# Designing a minibinder against the ribosomal processing protease Prp

The target was the ribosomal processing cysteine protease Prp from Bacillota.

Target sequence: MVSILIKRDLSGLLCGFTCSGHADYSDKGFDIVCSGISALTQTTLLALNQLVDLELQVEAEPKTGFLDCKWSPDDPLKQAQADLLVGAMRLGLSEIQKLYPKNLKLLEVEV

Starting binder: QRVTMDEIEELLISSFSDFAEGLRKDKKDRRLTRRERKALGYILWQALRLMPSSDGGARDSSFYRQLRQLAKELLEIMDDDD

Folding the sequences together gives this model.
């Protein structure tokens, strides 16, 4: 099970996301769960840094499937751009979850 | 466990390469479903946002070259699935 937590602060502003765990999916063929989740989350992280110019705090542990990305909401324009990029990530993750509902858990949480 | 953006770029190339290889192997056995093609489209859409619009050598880093090649491979997989 891969868990993805999309995090909002007490004001409802998007402030990060965390990916953790392994999909435990069969190794007999197409493995969209592990590699697809990684591709979506990692491209979104890079876009937040390179296109939105957010100052990100990033931690990773590839052996355990851990990735944590967080920032302090500050600029309304940057937050609108982050909402769009993370929204696109959520849509892609939702498609993977529909394919593999036992292998991906997608949640929103308040921090 | 703090990581740099360069380290994330390395992780992405590895993840994207694994994904493309997995799709290519799976396609030998069956056609992609409509949902699998949709998920692939979102991955490609996000990856394309990272690529520079100029290709005249302005972004000649190893990361962007590899990302462009992997995106091209995925597009070929989708096109051949018809």
């Amino acid at each position: 099970m891969v868990s993805i937590l999309i995090k909002r602060d007490l004001s409802g502003l998007l402030c990060g996301f965390t990916c953790s765990g392994h999909a435990d999916y069969s190794d007999k063929g197409f493995d969209i769960v592990c590699s697809g989740i990684s591709a979506l989350t990692q491209t979104t992280l890079l876009a937040l840094n390179q296109l939105v110019d957010l100052e990100l705090q990033v931690e990773a542990e590839p052996k355990t499937g851990f990735l944590d990305c967080k920032w302090s909401p500050d600029d309304p324009l940057k937050q609108a751009q982050a909402d769009l990029l993370v929204g696109a990530m959520r849509l892609g993750l939702s498609e993977i979850q529909k394919l593999y509902p036992k292998n991906l858990k997608l949640l929103e949480v308040e921090v | 466990q703090r990581v740099t953006m360069d380290e994330i770029e390395e992780l992405l190339i590895s993840s994207f390469s694994d994904f493309a290889e997995g799709l290519r192997k799976d396609k030998k056995d069956r056609r992609l479903t409509r949902r699998e093609r949709k998920a692939l489209g979102y991955i490609l859409w996000q990856a394309l946002r990272l690529m520079p619009s100029s290709d005249g050598g302005a972004r000649d880093s190893s990361f962007y070259r590899q990302l462009r090649q992997l995106a091209k491979e995925l597009l070929e997989i989708m096109d051949d699935d018809d």

All structures and outcomes described here were computed, and none was confirmed by experiment.

## The binder's second helix and N-terminal loop

Round 1 tested Glu36Phe in the binder's second helix, where the glutamate lay against target Leu99. Predicted affinity fell sharply relative to the starting design, which remained the incumbent. The variant could not be placed reliably on the target. A phenyl ring beside a leucine looks reasonable on paper, and the contacts did not explain the loss.

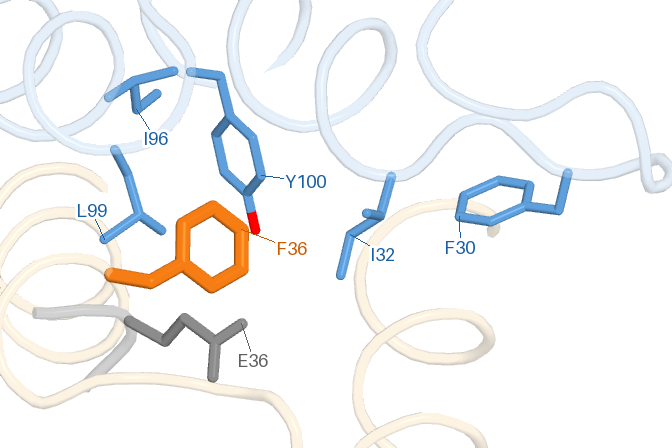
Glu36Phe near target Phe30, Ile32, Ile96, Leu99 and Tyr100, with the old side chain gray, the new one orange and target residues blue. Here and below, any dashes link polar atoms that lie close in one sampled model; the text follows the consensus of the predictions, so the two can differ.

Round 2 made Leu50Arg, farther along the same helix. The binder's leucine had nestled against target Thr43, Leu46 and Ala47. The predicted effect on binding was strongly negative, and no dependable binding arrangement emerged. This patch is largely nonpolar, so a charged group probably had to shed water there with little to compensate.

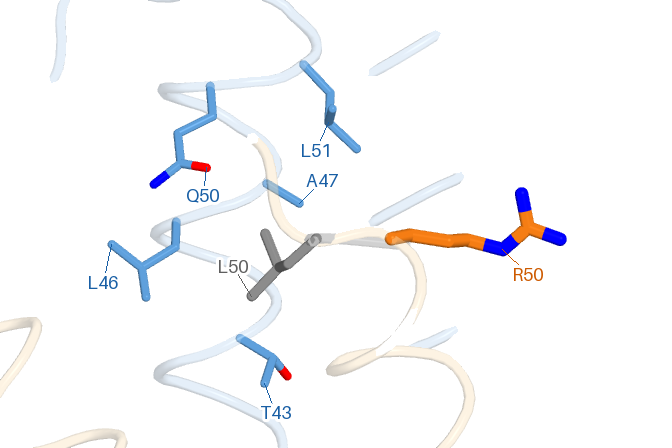
Leu50Arg, laid onto the earlier design's pose, with target Thr43, Leu46, Ala47, Gln50 and Leu51.

In round 3, Tyr42Gly removed a binder ring that covered target Leu91, Gly92 and Glu95. In silico, the substitution left affinity about where it was, and the incumbent was retained. The glycine made no consistent contact with the target. Evidently a side chain can touch the target without contributing much overall.

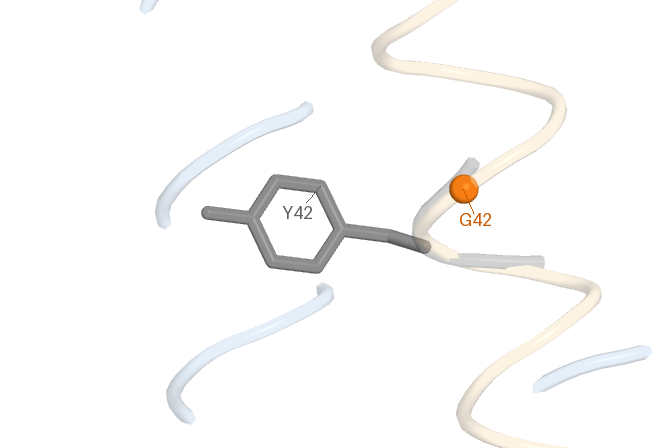
Tyr42Gly, with the old binder laid onto the new pose and no target residue close enough to be drawn.

Round 4 moved to the binder's N-terminal loop with Val3Tyr. The valine rested on target Val58, Glu59 and Ala60, and its backbone hydrogen-bonded to that of Val58. With the substitution, the modelled binder appeared to bind far less tightly. The backbone bond survived, but the tyrosine lay against target Ala60 and Pro62 and no longer against Val58 or Glu59. A compact, β-branched side chain probably suited this strand edge better.

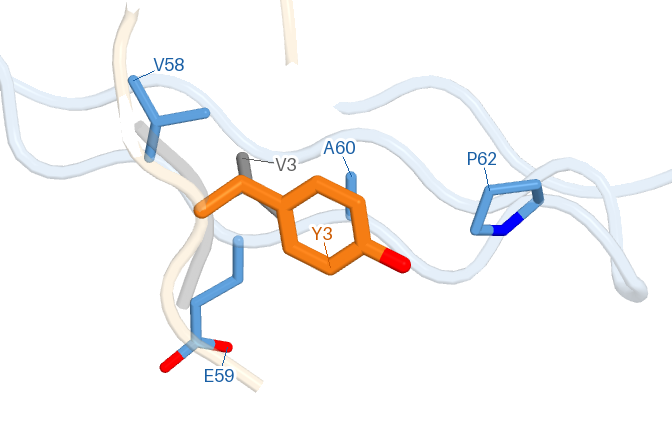
Val3Tyr beside target Val58, Glu59, Ala60 and Pro62.

## Along the binder's first helix

Round 5 introduced Glu9Phe where the binder's glutamate touched target Leu46. The computed verdict for binding was impairment. The phenylalanine kept that contact and reached target Gln50, while binder Tyr64 lost its hydrogen bond to the same glutamine. The ring may have gained surface at the price of disturbing a neighbor's polar interaction.

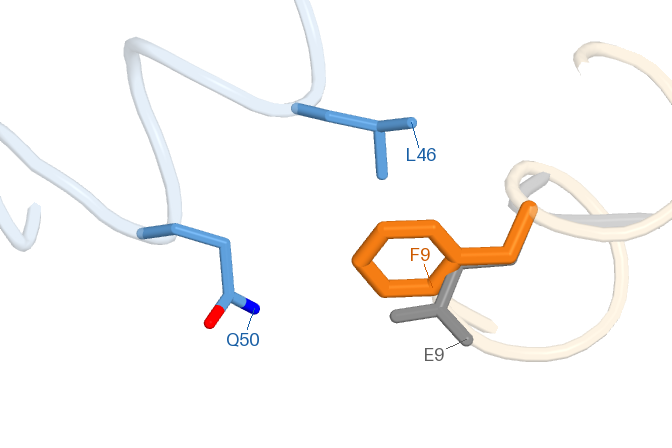
Glu9Phe with target Leu46 and Gln50.

Round 6 tried Gly22Asn, at a binder position that only grazed target Phe30. What the variant did to predicted binding was reduce it. The asparagine met target Asp31 and Ile32, yet the added contact brought no benefit. Possibly the glycine had left room for this target segment to approach the helix comfortably.

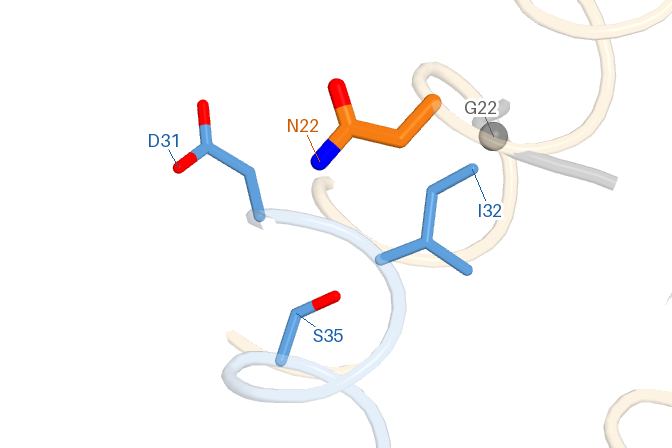
Gly22Asn near target Asp31, Ile32 and Ser35.

Round 7 changed the next binder residue with Leu23Glu. The leucine had no persistent contact with the target. For this variant, predicted affinity dropped far below the incumbent's, and the position of the binder became uncertain. Interface contacts could not account for this, but the leucine may have helped hold the binder's own helices together, a job that suits glutamate poorly.

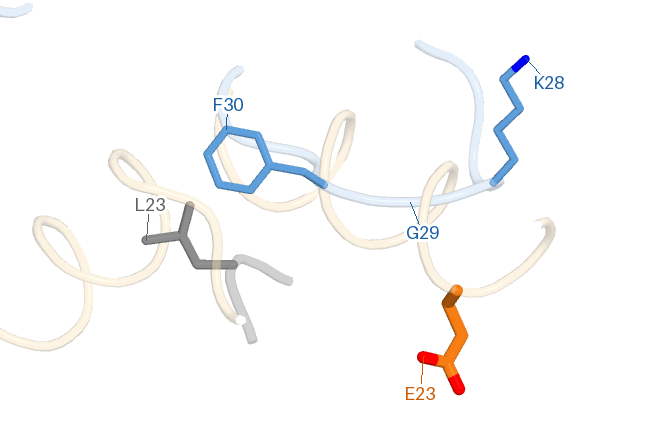
Leu23Glu, laid onto the earlier design's pose, near target Lys28, Gly29 and Phe30.

Round 8 tested Leu12Tyr. Binder Leu12 sat against target Ala39, Gln42, Thr43 and Leu46, and its backbone hydrogen-bonded to Gln42. The effect on modelled binding was severely negative, leaving no trustworthy structure of the complex. With the two helices already so close, a large, rigid ring probably had nowhere to go.

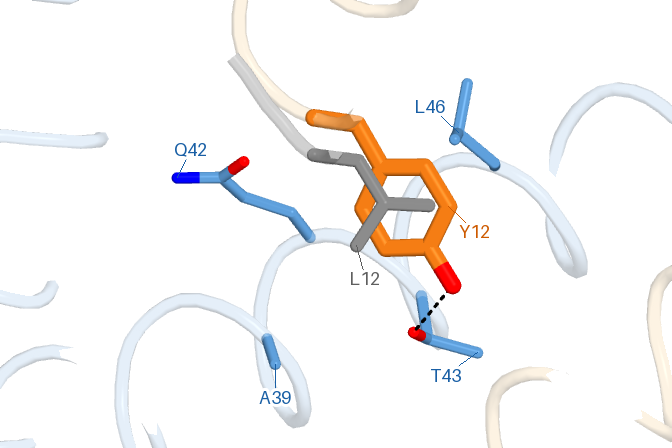
Leu12Tyr facing target Ala39, Gln42, Thr43 and Leu46.

## The second helix and the loop beyond it

Round 9 made Leu50Glu, again replacing the binder leucine that contacted target Thr43, Leu46 and Ala47. In silico, this lowered affinity greatly, and the variant found no convincing placement. Both a positive and a negative charge had now fared badly here. That pointed to a need for nonpolar contact, since a simple electrostatic mismatch would be expected to favor one sign.

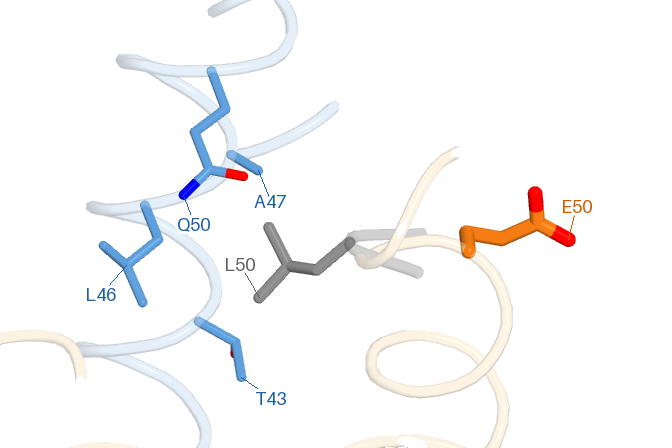
Leu50Glu, laid onto the earlier design's pose, with target Thr43, Leu46, Ala47 and Gln50.

Round 10 tried Arg59Gln in a binder loop, where the arginine just brushed target Gln50. The variant was predicted to bind about as tightly as the incumbent and was not adopted. The glutamine did not engage the target in any lasting way, suggesting that neither the marginal contact nor the charge had mattered much.

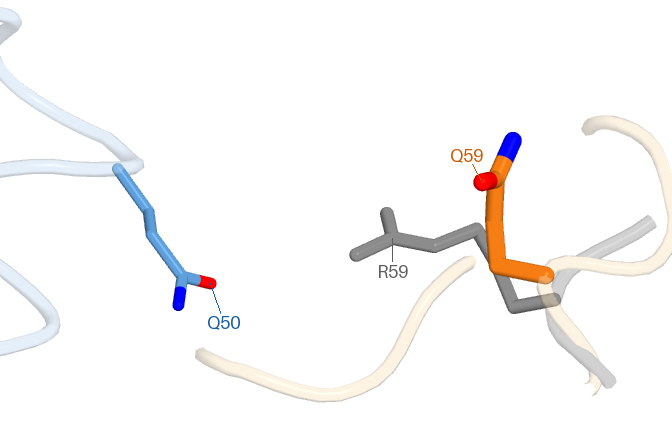
Arg59Gln near target Gln50.

Round 11 enlarged a second-helix residue with Ala47Ile. The binder's alanine had made only faint contact with target Thr43. The predicted verdict was weaker binding. The isoleucine did reach target Leu40 as well as Thr43, but its branched side chain may have crowded the helices. Isoleucine also favors helical structure less than alanine does.

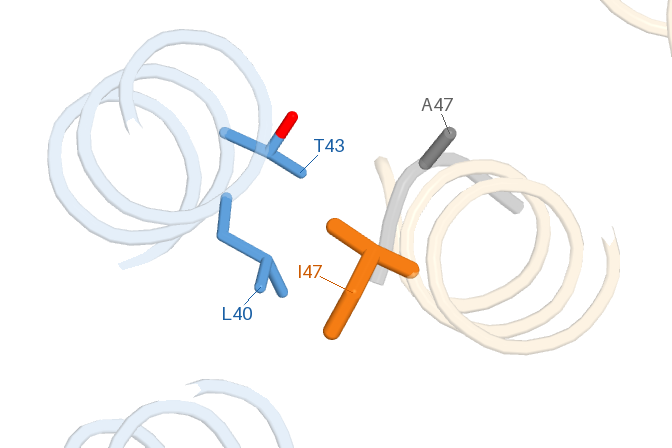
Ala47Ile against target Leu40 and Thr43.

Round 12 tested Arg35Tyr. The binder's arginine formed a salt bridge with target Glu95 and lay against Lys98 and Leu99, which put it near the lysine's like charge. The variant reduced computed binding, so the starting design stayed the incumbent. The tyrosine retained only the Leu99 contact, while binder Glu21 picked up target Phe30. Losing the salt bridge and the contact with Lys98 may have outweighed any relief from repulsion.

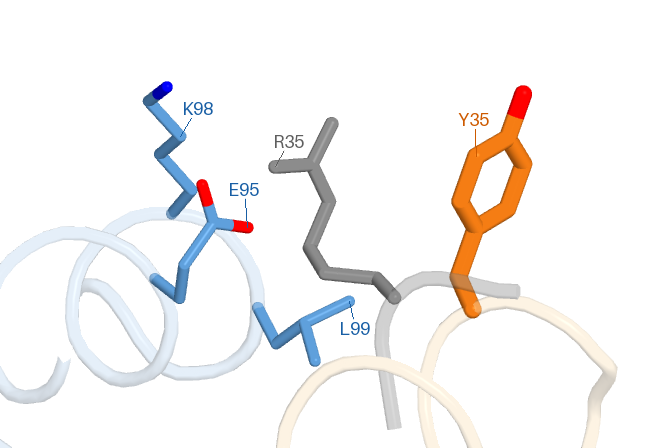
Arg35Tyr with target Glu95, Lys98 and Leu99.

## The target's strand edge and neighboring helices

Round 13 introduced Leu11Tyr in the binder's first helix, where the leucine leaned on target Pro62. Predicted affinity rose, and this variant became the incumbent on which the following substitutions were made. The tyrosine touched the same proline, so the gain did not come from a new partner. Aromatic rings often stack favorably against proline, and a better fit of that kind was a plausible cause.

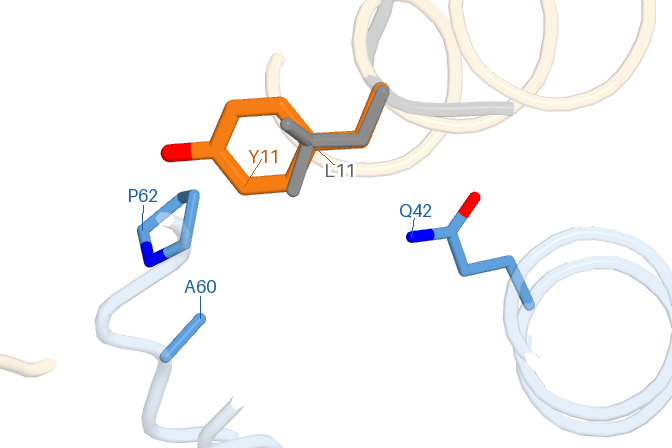
Leu11Tyr near target Gln42, Ala60 and Pro62.

Round 14 made Val3Asn, replacing the binder valine that ran along target Val58, Glu59 and Ala60. The expected effect on binding was strongly negative, and the complex could not be modelled with confidence. Asparagine is close to valine in size, but it is polar and less inclined to an extended backbone. Together with the tyrosine result, this suggested that both shape and nonpolar character counted here.

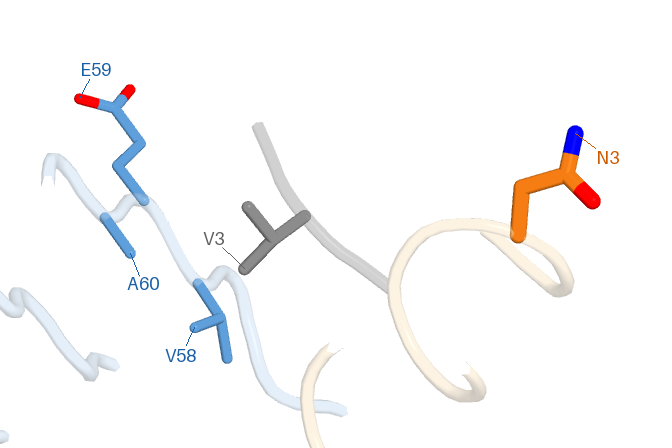
Val3Asn, laid onto the earlier design's pose, beside target Val58, Glu59 and Ala60.

Round 15 tested Ser15Pro. The binder's serine touched target Ser38 and hydrogen-bonded to target Gln42. In silico, affinity fell steeply, and the binder lacked a well-defined position. Proline removes the hydroxyl and, having no backbone amide hydrogen, tends to kink a helix. Either change could have undone this closely fitted stretch.

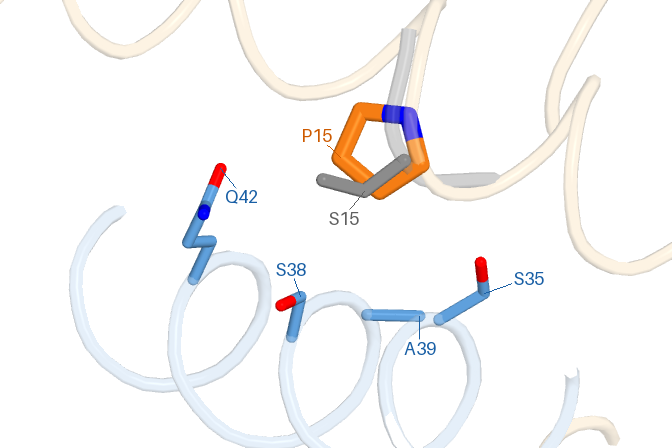
Ser15Pro with target Ser35, Ser38, Ala39 and Gln42.

Round 16 tried Leu12Met, at the binder leucine lying against target Ala39, Gln42, Thr43 and Leu46. The modelled variant appeared to bind less tightly than the incumbent. Methionine kept the backbone hydrogen bond to Gln42 and the other contacts except Ala39, which binder Ser15 and Phe16 now touched. Farther away, binder Leu32 met target Tyr100, binder Gln1 left target Glu61, and binder Arg35 lost both its salt bridge and its proximity to target Lys98. The long side chain may have shifted the binder without relieving the tight fit.

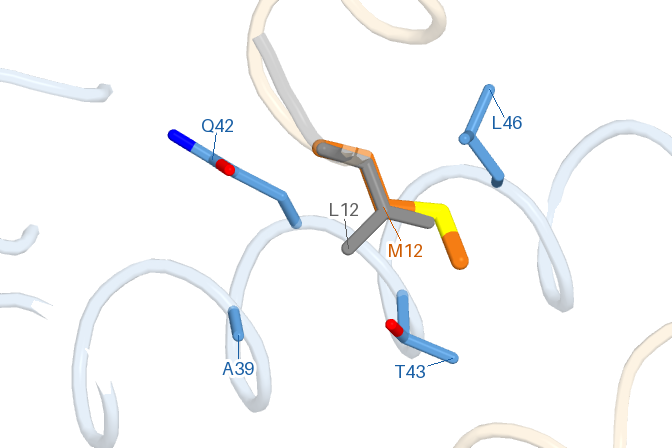
Leu12Met facing target Ala39, Gln42, Thr43 and Leu46.

Round 17 made Arg49Met, where the binder's arginine contacted target Leu85. The computed verdict was no appreciable change, and the incumbent stood. Methionine touched target Leu51 in addition to Leu85. Meanwhile binder Gln46 lost a hydrogen bond to the backbone of target Leu85, and binder Gln1 and Ile43 lost contact with target Glu61 and Gly36, respectively. The gains and losses may simply have cancelled.

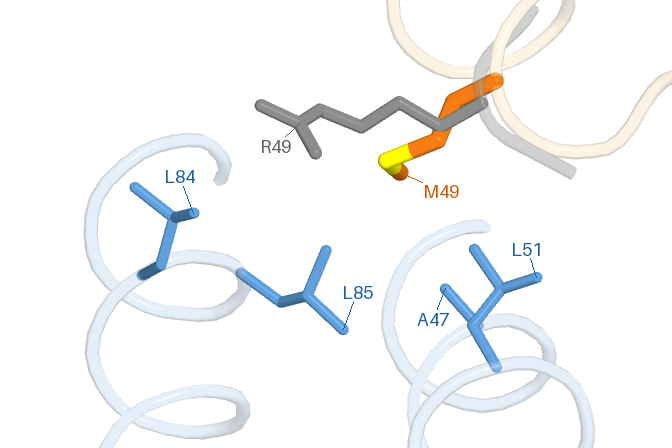
Arg49Met near target Ala47, Leu51, Leu84 and Leu85.

Round 18 tested Ser15Gly, again at the binder serine beside target Ser38 and Gln42. The variant greatly reduced predicted binding and gave no reliable complex. Since glycine cannot be too bulky, crowding was an unlikely explanation. Like proline, it lacks the hydroxyl and is a poor helix former, so these rounds could not separate the value of the hydrogen bond from that of a stable helix.

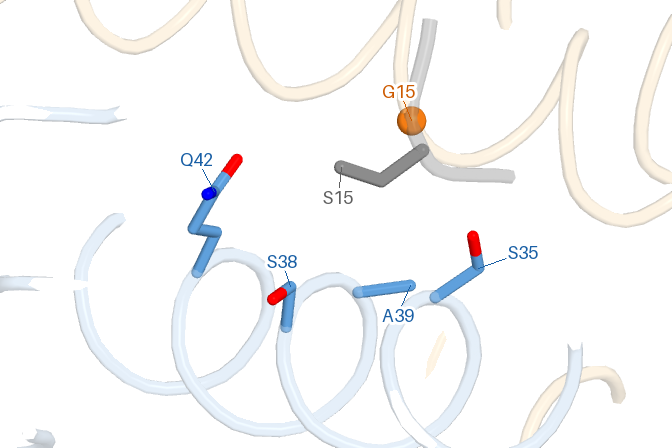
Ser15Gly with target Ser35, Ser38, Ala39 and Gln42.

Round 19 introduced Leu12Ala, shortening the binder side chain that touched target Ala39, Gln42, Thr43 and Leu46. Predicted affinity rose relative to the incumbent, and the substitution was kept. Alanine retained only the backbone hydrogen bond to target Gln42. Binder Ser15 and Phe16 now touched target Ala39, and Phe16 also reached Thr43, a gain not seen with methionine. A small residue probably let the helix settle closer, consistent with the poorer results for methionine and tyrosine. Binder Arg35 again lost its salt bridge to target Glu95 and its proximity to Lys98, so that bridge was apparently dispensable in this arrangement.

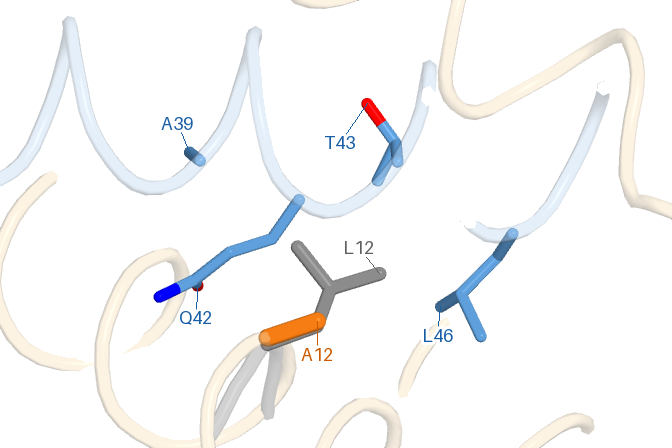
Leu12Ala facing target Ala39, Gln42, Thr43 and Leu46.

## The interface as a whole

The best design carried Leu11Tyr/Leu12Ala. It was predicted to bind far better than the starting design, with a confidently modelled interface.

Final binder: QRVTMDEIEEYAISSFSDFAEGLRKDKKDRRLTRRERKALGYILWQALRLMPSSDGGARDSSFYRQLRQLAKELLEIMDDDD

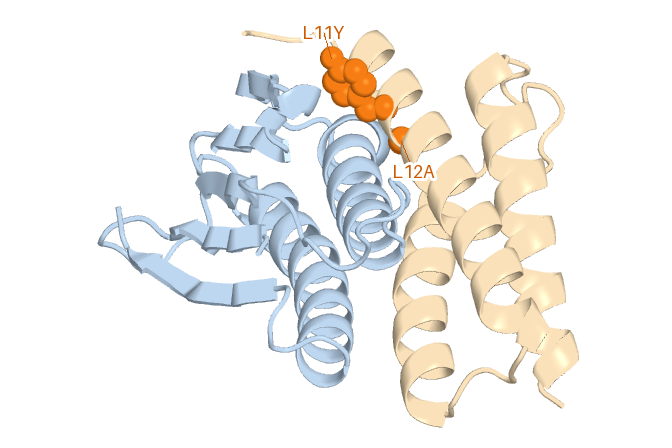
The final complex, with the target pale blue, the binder pale orange and the side chains of Leu11Tyr/Leu12Ala as orange spheres.

The predictions favored a close fit along the target helix that carries Ala39, Gln42, Thr43 and Leu46. On the binder, that meant a small alanine at position 12, a serine at 15 hydrogen-bonding to target Gln42, and a nonpolar leucine at 50. Binder Phe16, Phe19, Ile43 and Gln46 also contacted this helix, although none was varied. At the target's strand edge, the favored binder residues were a compact valine at 3, backbone-paired with target Val58, and an aromatic ring at 11 against target Pro62.

The predictions disfavored long or bulky side chains at binder position 12, proline or glycine at 15, tyrosine or asparagine at 3, and charge at 50 or glutamate at 23. Enlarging binder Gly22 or Ala47 was also costly, as were the aromatic replacements at 9, 35 and 36, whereas positions 42, 49 and 59 tolerated the substitutions tried. Overall, the predictions favored side chains sized to let the binder lie snugly against Prp over those that merely touched more of it.